Side-chain replacements in a nanobody against a Pseudomonadaceae tail protein

The target is a tail protein from Pseudomonadaceae.

Target sequence: MHASTSDKPLKVLTPVLAGSLRAFNDAARMLRRLEVRLNHFDPTGNRLTIDADSGRRLLQHRLVDGFTRSASAGSTKYTVQFMGVTLEWREAISYTRPEEWATTQH

Starting nanobody, numbered sequentially along the chain: QVQLVETGGGLVQPGGSLRLSCTASGFTSTPVFEYWVRQAPGKGLEWLSGIDLGWDLTSYARSVKGRFTISRDNAKNTLYLQMNSLQPDDTAVYFCVKAVFDRRLGRGIGYWGQGTQVTVSS

Predicted complex (target, then binder):
């Protein structure tokens, strides 16, 4: 016979933290189905960090909303919205190689 | 009947270390995320650290990065939080949280333990 026990600590959720955990569970499940790798997650900030290839693929296939871009020294941060969670990734600032500039196509 | 039990709390002096454990039983599916959160006296819940079991990826809140380390023993189904360089502000009840996917609902469900008290005092 298994006796029931008190679960009082299980009810110490704020609405914000509970919402963030639910959003992360739902978003993480879908991202795995889309073969998107996570690099970092931050429930407090409502953010997931993904790899750049996955971010580009999500944009190309129109699976995300709210695209923004912000430059910083050495890299560019990209931000989109996915299932109520902010996804972000970084790319190094573009570098144009001399041979690429020397090539002219007609 | 899912159960989560935290252990390893106690009284420690500033600068000390503790290792928390969270042992799970009754789960029928693998969690998506496993977290440590804490609640200081008179304050709300604060997320501290987590692990994404799909990629064995760990993450930390700024307030504990470099001092706390999350890890897992898959054979024992036990989640750990190694806490070093503890300060009085780390005094709190610490909870483990396991989020699992519920196939019937098509979304995650979170389970919480009862908590373990950590007190940092001279």
């Amino acid at each position: 016979m298994h006796a029931s026990t008190s679960d009082k600590p299980l009810k110490v959720l704020t609405p914000v933290l509970a919402g963030s955990l639910r959003a992360f569970n739902d978003a993480a499940r879908m991202l795995r189905r889309l073969e998107v790798r996570l690099n970092h997650f931050d429930p407090t900030g409502n953010r997931l960090t993904i790899d750049a290839d996955s971010g580009r693929r999500l944009l190309q296939h129109r699976l995300v909303d709210g695209f923004t871009r912000s430059a910083s020294a050495g890299s560019t941060k990209y931000t989109v919205q996915f299932m109520g969670v902010t996804l972000e990734w970084r790319e190094a600032i573009s570098y144009t190689r001399p041979e690429e500039w020397a090539t002219t196509q007609h | 009947q899912v159960q989560l039990v935290e252990t390893g709390g106690g009284l420690v002096q500033p600068g000390g270390s503790l290792r928390l454990s969270c042992t799970a039983s009754g789960f029928t599916s693998t969690p998506v995320f496993e977290y440590w959160v804490r609640q200081a006296p008179g304050k709300g819940l604060e997320w501290l650290s987590g692990i994404d079991l799909g990629w064995d990826l760990t993450s930390y809140a700024r307030s504990v990065k470099g001092r706390f380390t999350i890890s897992r023993d898959n054979a024992k189904n036990t989640l750990y939080l190694q806490m070093n360089s503890l300060q009085p502000d780390d005094t709190a009840v610490y909870f483990c949280v396991k989020a699992v996917f519920d196939r019937r609902l098509g979304r995650g469900i979170g389970y919480w333990g009862q908590g373990t008290q950590v007190t940092v005092s001279s």

All structures here are computed, and every change in binding reflects how a structure prediction model rates the interface, not a measurement.

The first candidate, D52Y/S59I in the binder's CDR2 loop, is predicted to bind worse than the starting design, which serves as the reference until something outperforms it. Two small polar side chains become bulkier and more hydrophobic. Neither design is placed reliably on the target, so contacts cannot explain the result.

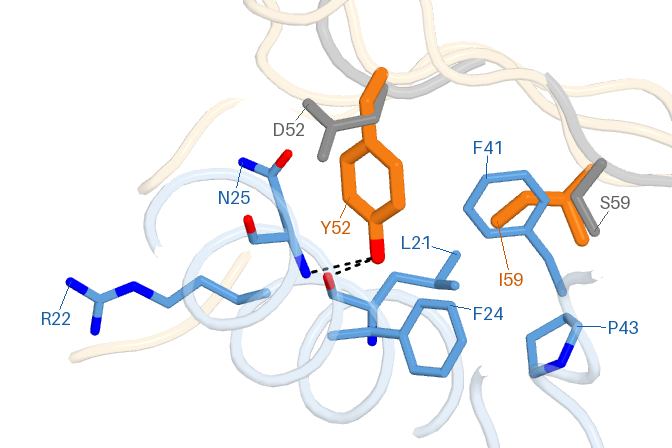
D52Y/S59I near target Phe24, Asn25 and Phe41, with the old binder overlaid on the new pose, old side chains gray, new ones orange and target residues blue. These views use one predicted model apiece and draw its polar contacts as dashes; the text goes by what most predictions agree on, which may be fewer bonds.

With F33L/S59M, predicted binding is reduced. The binder loses an aromatic ring in CDR1 and trades a CDR2 hydroxyl for flexible, nonpolar methionine. The pose remains too uncertain to say what either touches.

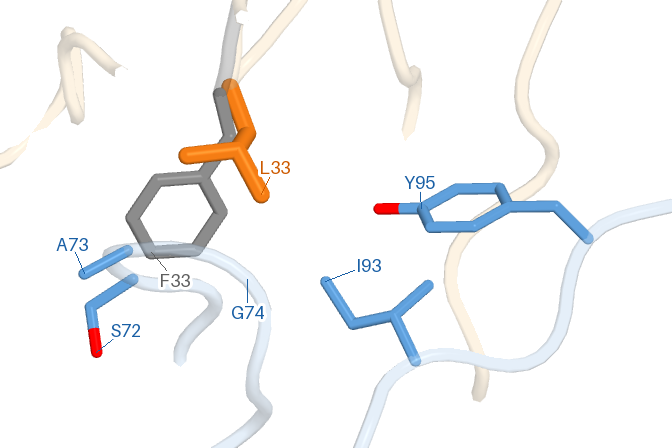
F33L near target Ser72, Ile93 and Tyr95, with the old binder overlaid.

S59L/G108N underperforms the reference in silico, again without a dependable pose. Leucine removes the same hydroxyl, while asparagine restricts a flexible point in CDR3. Each hydrophobic substitute for binder Ser59 has come with another replacement, so its own effect is unknown.

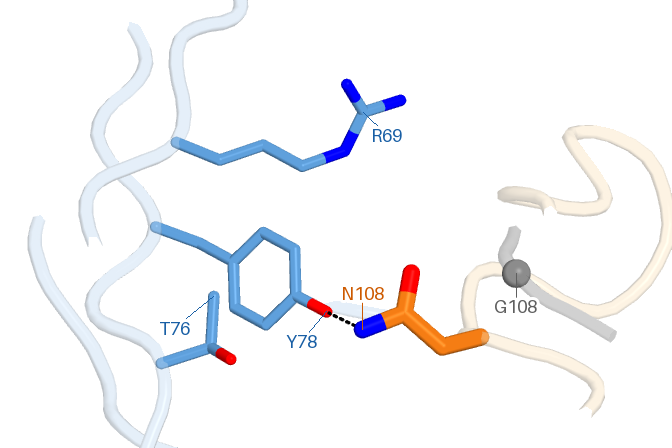
G108N in an overlay beside target Arg69, Thr76 and Tyr78.

The CDR2 pair G50M/W55Y is predicted to bind worse. Methionine adds bulk where there was no side chain, and tyrosine offers less ring surface than tryptophan. No trustworthy contacts show which matters.

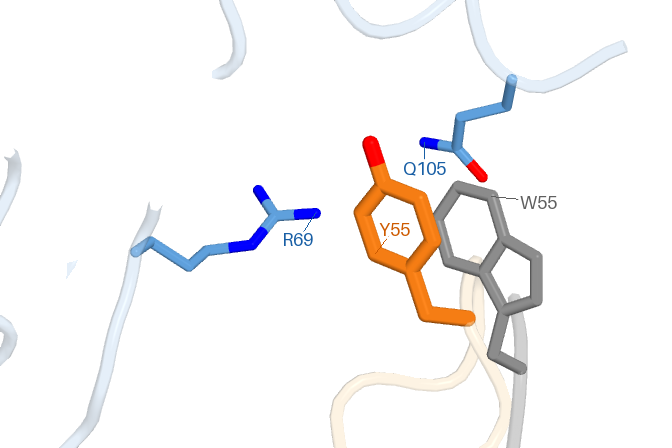
W55Y in an overlay beside target Arg69 and Gln105.

For G50S/L57F, predicted binding is also reduced. CDR2 gains a small hydroxyl group and exchanges a branched side chain for a flat ring, but the binder's placement stays unresolved.

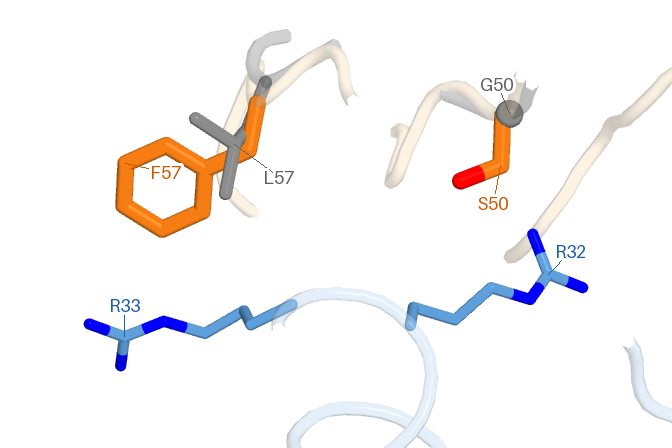
G50S/L57F near target Arg32 and Arg33, with the old binder superimposed.

Y35L/G50S underperforms in silico. The same serine now accompanies the loss of a CDR1 tyrosine, which can both pack and hydrogen-bond. Without a settled pose, the cause is open.

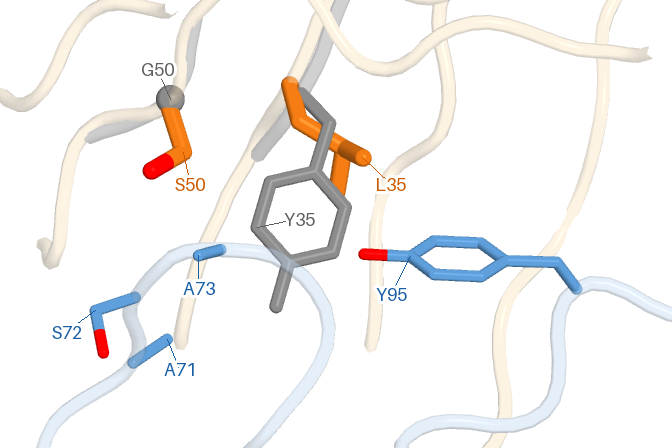
Y35L/G50S in an overlay with target Ala71, Ser72 and Tyr95.

The candidate G54W/L57Y is predicted to bind worse. Large aromatic residues often supply interface surface, yet adding these to CDR2 yields no convincing fit to interpret.

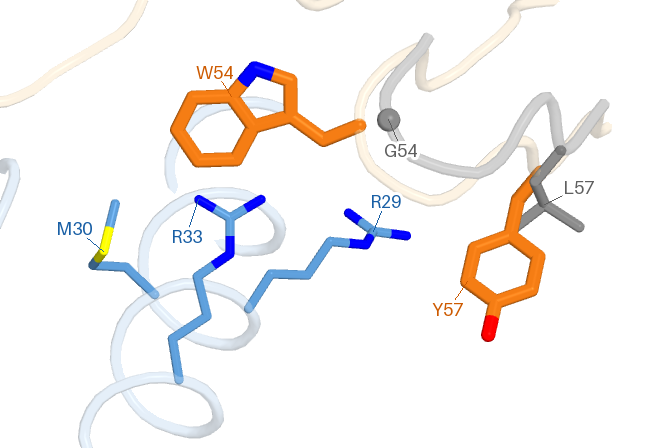
G54W/L57Y near target Arg29, Met30 and Arg33, with the old binder overlaid.

F33Y/G106H reduces predicted binding. It adds a hydroxyl to a CDR1 ring and puts a polar ring in CDR3. The modelled complex is again too doubtful to supply a reason.

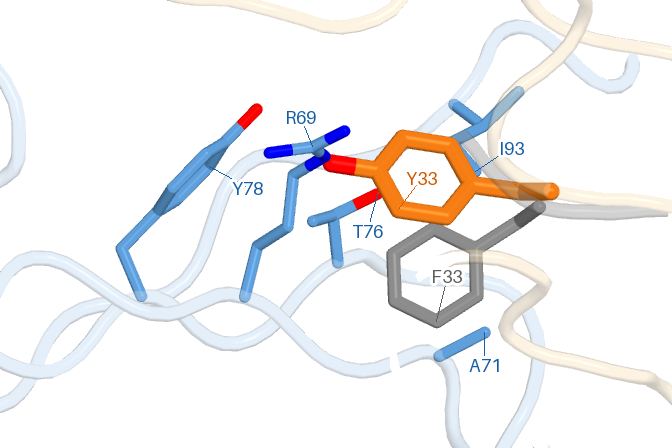
F33Y in an overlay with target Arg69, Tyr78 and Ile93.

G50N/L53D underperforms in silico, leaving the starting design as the reference. CDR2 becomes more polar and more negative, but no partner for either new side chain can be assigned with confidence.

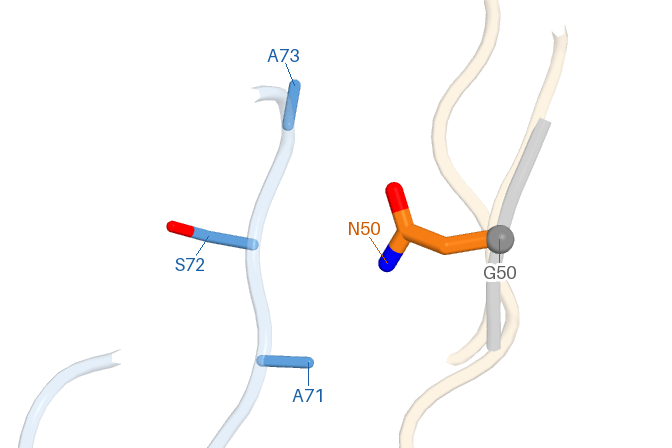
G50N near target Ala71, Ser72 and Ala73, with the old binder superimposed.

With A99D/R107E in CDR3, predicted binding is improved, and a credible pose appears. Binder Asp99 packs against and hydrogen-bonds to target Asn25 and forms a salt bridge with target Arg29, while binder Glu107 pairs with target Arg22. These partners lie along one face of an arginine-rich helix, so charge complementarity is a plausible explanation, though the two contributions cannot be separated. Both replacements enter the new reference.

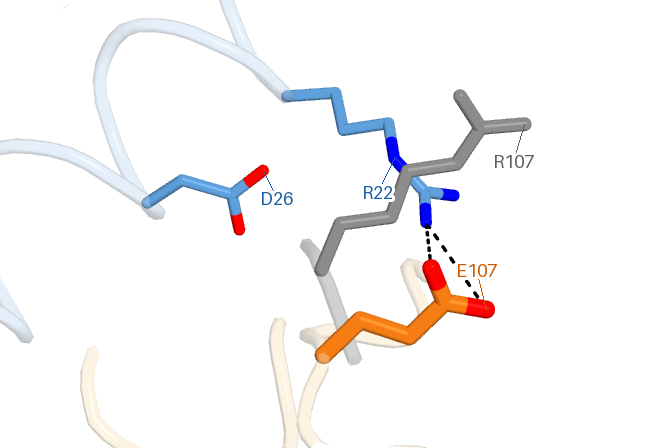
R107E beside target Arg22 and Asp26.

V32F/E107R outperforms that reference in silico and takes its place. In CDR1, Val32 has no consistent partner, whereas Phe32 lies against target Ala28, Arg29 and Arg32. Arginine's long side chain offers packing surface as well as charge. Binder Phe33 also gains contact with target Phe41, and binder Trp55 with target Arg32. The restored Arg107 gives up the salt bridge and only grazes target Asp26 and Arg29, so that bridge seems dispensable in this setting.

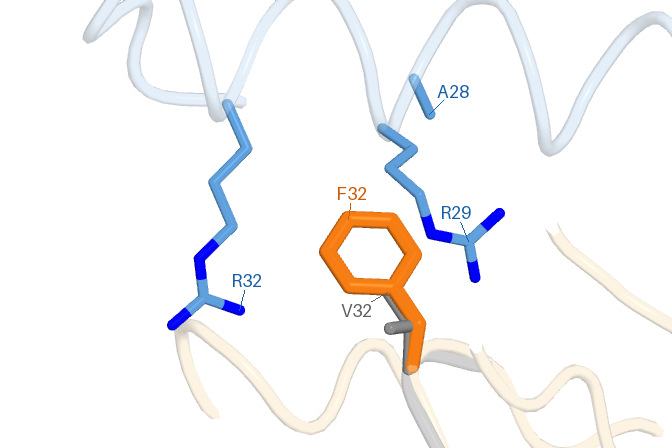
V32F among target Ala28, Arg29 and Arg32, with the old binder overlaid.

L57K/G106T is predicted to bind far worse. In the reference, binder Leu57 rests on target Leu38, Asn39, His40 and Phe41, a loop running into a strand, while binder Gly106 has no stable contact. The candidate loses its reliable pose. Lysine's charge may suit this partly hydrophobic patch poorly, although threonine could also disturb CDR3.

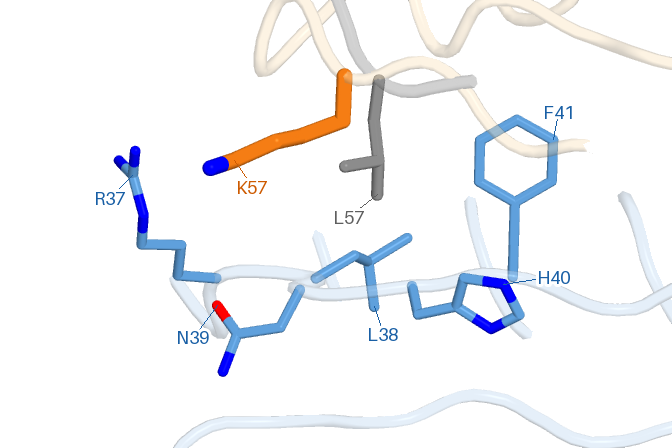
L57K beside the target stretch from Arg37 to Phe41.

For L57K/F101Q, predicted binding is sharply reduced, and the placement again becomes uncertain. The same lysine now accompanies the removal of a CDR3 ring that packs against target Arg29 and Arg33. The repeated drop casts suspicion on Lys57, without isolating it.

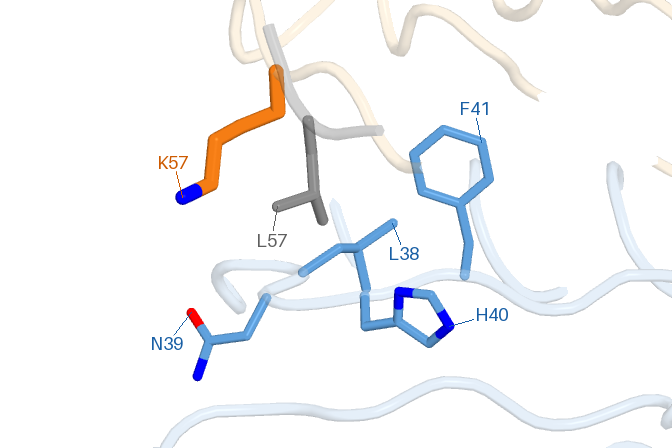
L57K with target Leu38, Asn39, His40 and Phe41.

F33V/D99F underperforms in silico, and the pose shifts. Binder Phe33 reaches target Asn25, Ala28 and Phe41, but the smaller valine keeps only Asn25. Binder Phe99 packs against target Leu21, Arg22 and Asn25, yet cannot make aspartate's hydrogen bond or salt bridge. Elsewhere, binder Phe32 leaves target Ala28 and Arg32 for Asn25, and binder Trp112 meets target Leu17. The new packing apparently does not repay these losses.

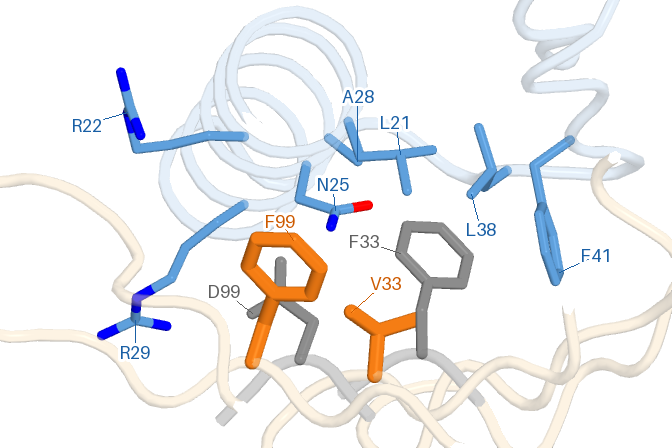
F33V/D99F with target Leu21, Asn25, Arg29 and Phe41.

G54E/L57S is predicted to bind much worse, with no dependable pose. In the reference, binder Gly54 just brushes target Arg32, so glutamate might seem a natural partner, but the loop may need glycine's small size or flexibility. Serine, meanwhile, lacks the hydrophobic surface that Leu57 presents to target Leu38 and Phe41. Either replacement could be responsible.

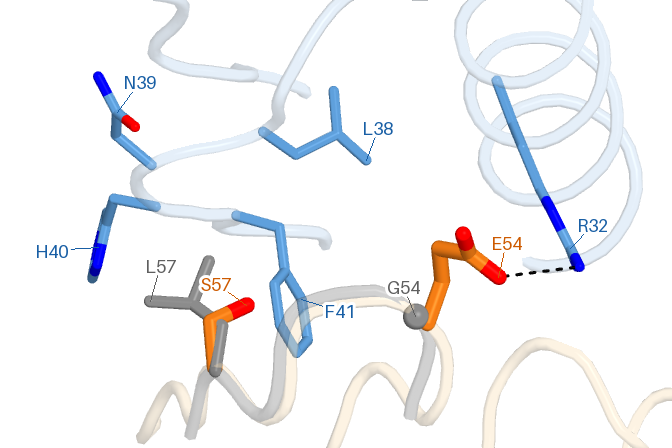
G54E/L57S near target Arg32 and Leu38 through Phe41.

With V100I/G110Y in CDR3, predicted binding is reduced, so the reference stays. Ile100, like valine, only skims target Arg29. Gly110 lightly touches target Asp7, whereas Tyr110 packs against target Leu21, Arg22 and Asn25, hydrogen-bonding to Asn25 and to the backbone of the other two. Binder Phe33 also gains target Phe24. These contacts do not explain the decline, a reminder that a busier interface need not be rated higher.

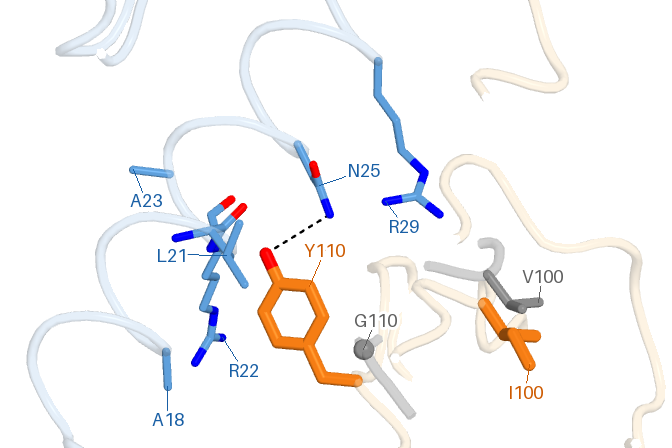
V100I/G110Y with target Leu21, Arg22, Asn25 and Arg29.

F32T/D52N is predicted to bind better and becomes the reference. Thr32 exchanges the ring's packing against target Ala28, Arg29 and Arg32 for a hydrogen bond to Arg29. Asn52 touches target Phe41 as aspartate does, and a neutral amide may sit more comfortably beside that ring. The pose shifts: binder Phe33 trades target Phe41 for Arg29, binder Trp55 gains target Ala28, and binder Tyr35 loses target Pro43. The gain could come from either replacement or from their joint effect on the fit.

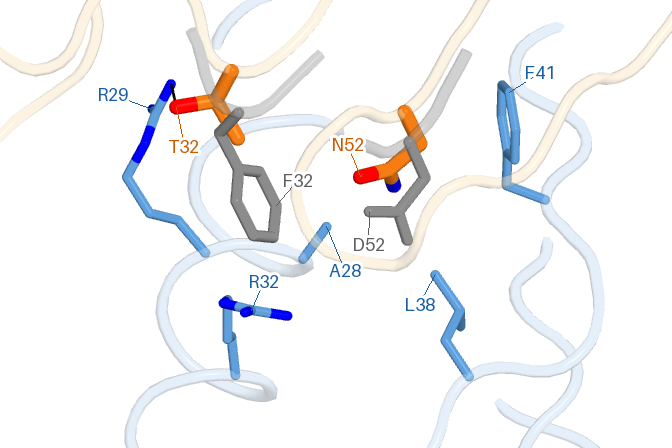
F32T/D52N with target Ala28, Arg29, Arg32 and Phe41.

This candidate ranks best overall, differing from the start by V32T/D52N/A99D. It is predicted to bind far better than the starting design, although confidence in its modelled interface is only moderate.

Final sequence: QVQLVETGGGLVQPGGSLRLSCTASGFTSTPTFEYWVRQAPGKGLEWLSGINLGWDLTSYARSVKGRFTISRDNAKNTLYLQMNSLQPDDTAVYFCVKDVFDRRLGRGIGYWGQGTQVTVSS

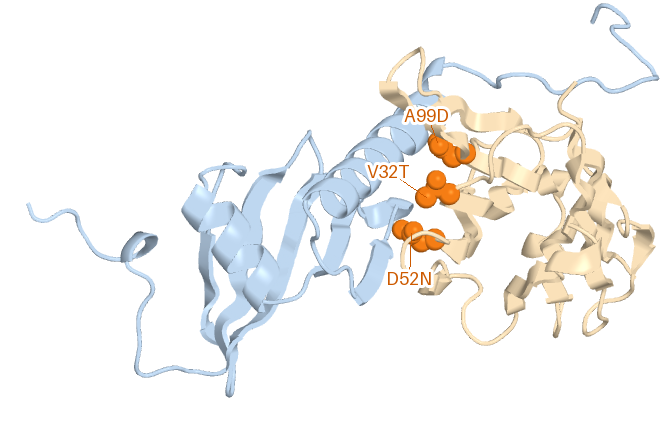
The final complex, with the target pale blue, the binder pale orange and the side chains changed by V32T/D52N/A99D as orange spheres.

The predictions favor a binder that meets the target's Asn25 to Arg32 helix with well-placed polar groups and aromatic packing. Binder position 99 suits a short acid that engages target Asn25 and Arg29. Position 32 accommodates either a packing ring or, in the best design, a small hydrogen-bonding threonine. Binder Phe33 and Phe101 lay rings against the helix, and binder Tyr35 hydrogen-bonds to target Asn25.

At the neighboring loop and strand, the favored CDR2 keeps a large Trp55, which spans from the helix to target Leu38, and an aliphatic Leu57 against target Leu38, Asn39 and Phe41. Neutral Asn52 and small Ser59 meet target Phe41, the serine bonding to its backbone, while the backbone of Gly54 bonds to target Arg32. Framework residues extend the hydrophobic contact, including Leu45 against target Leu13 and Leu17, and Trp47 against target Pro43.

The predictions argue most strongly against a charged or small polar residue at binder position 57, and more mildly against replacing Phe33, exchanging Asp99 for a ring, or adding bulk simply to gain contacts. Because every candidate carries paired replacements, these preferences for single positions remain inferences.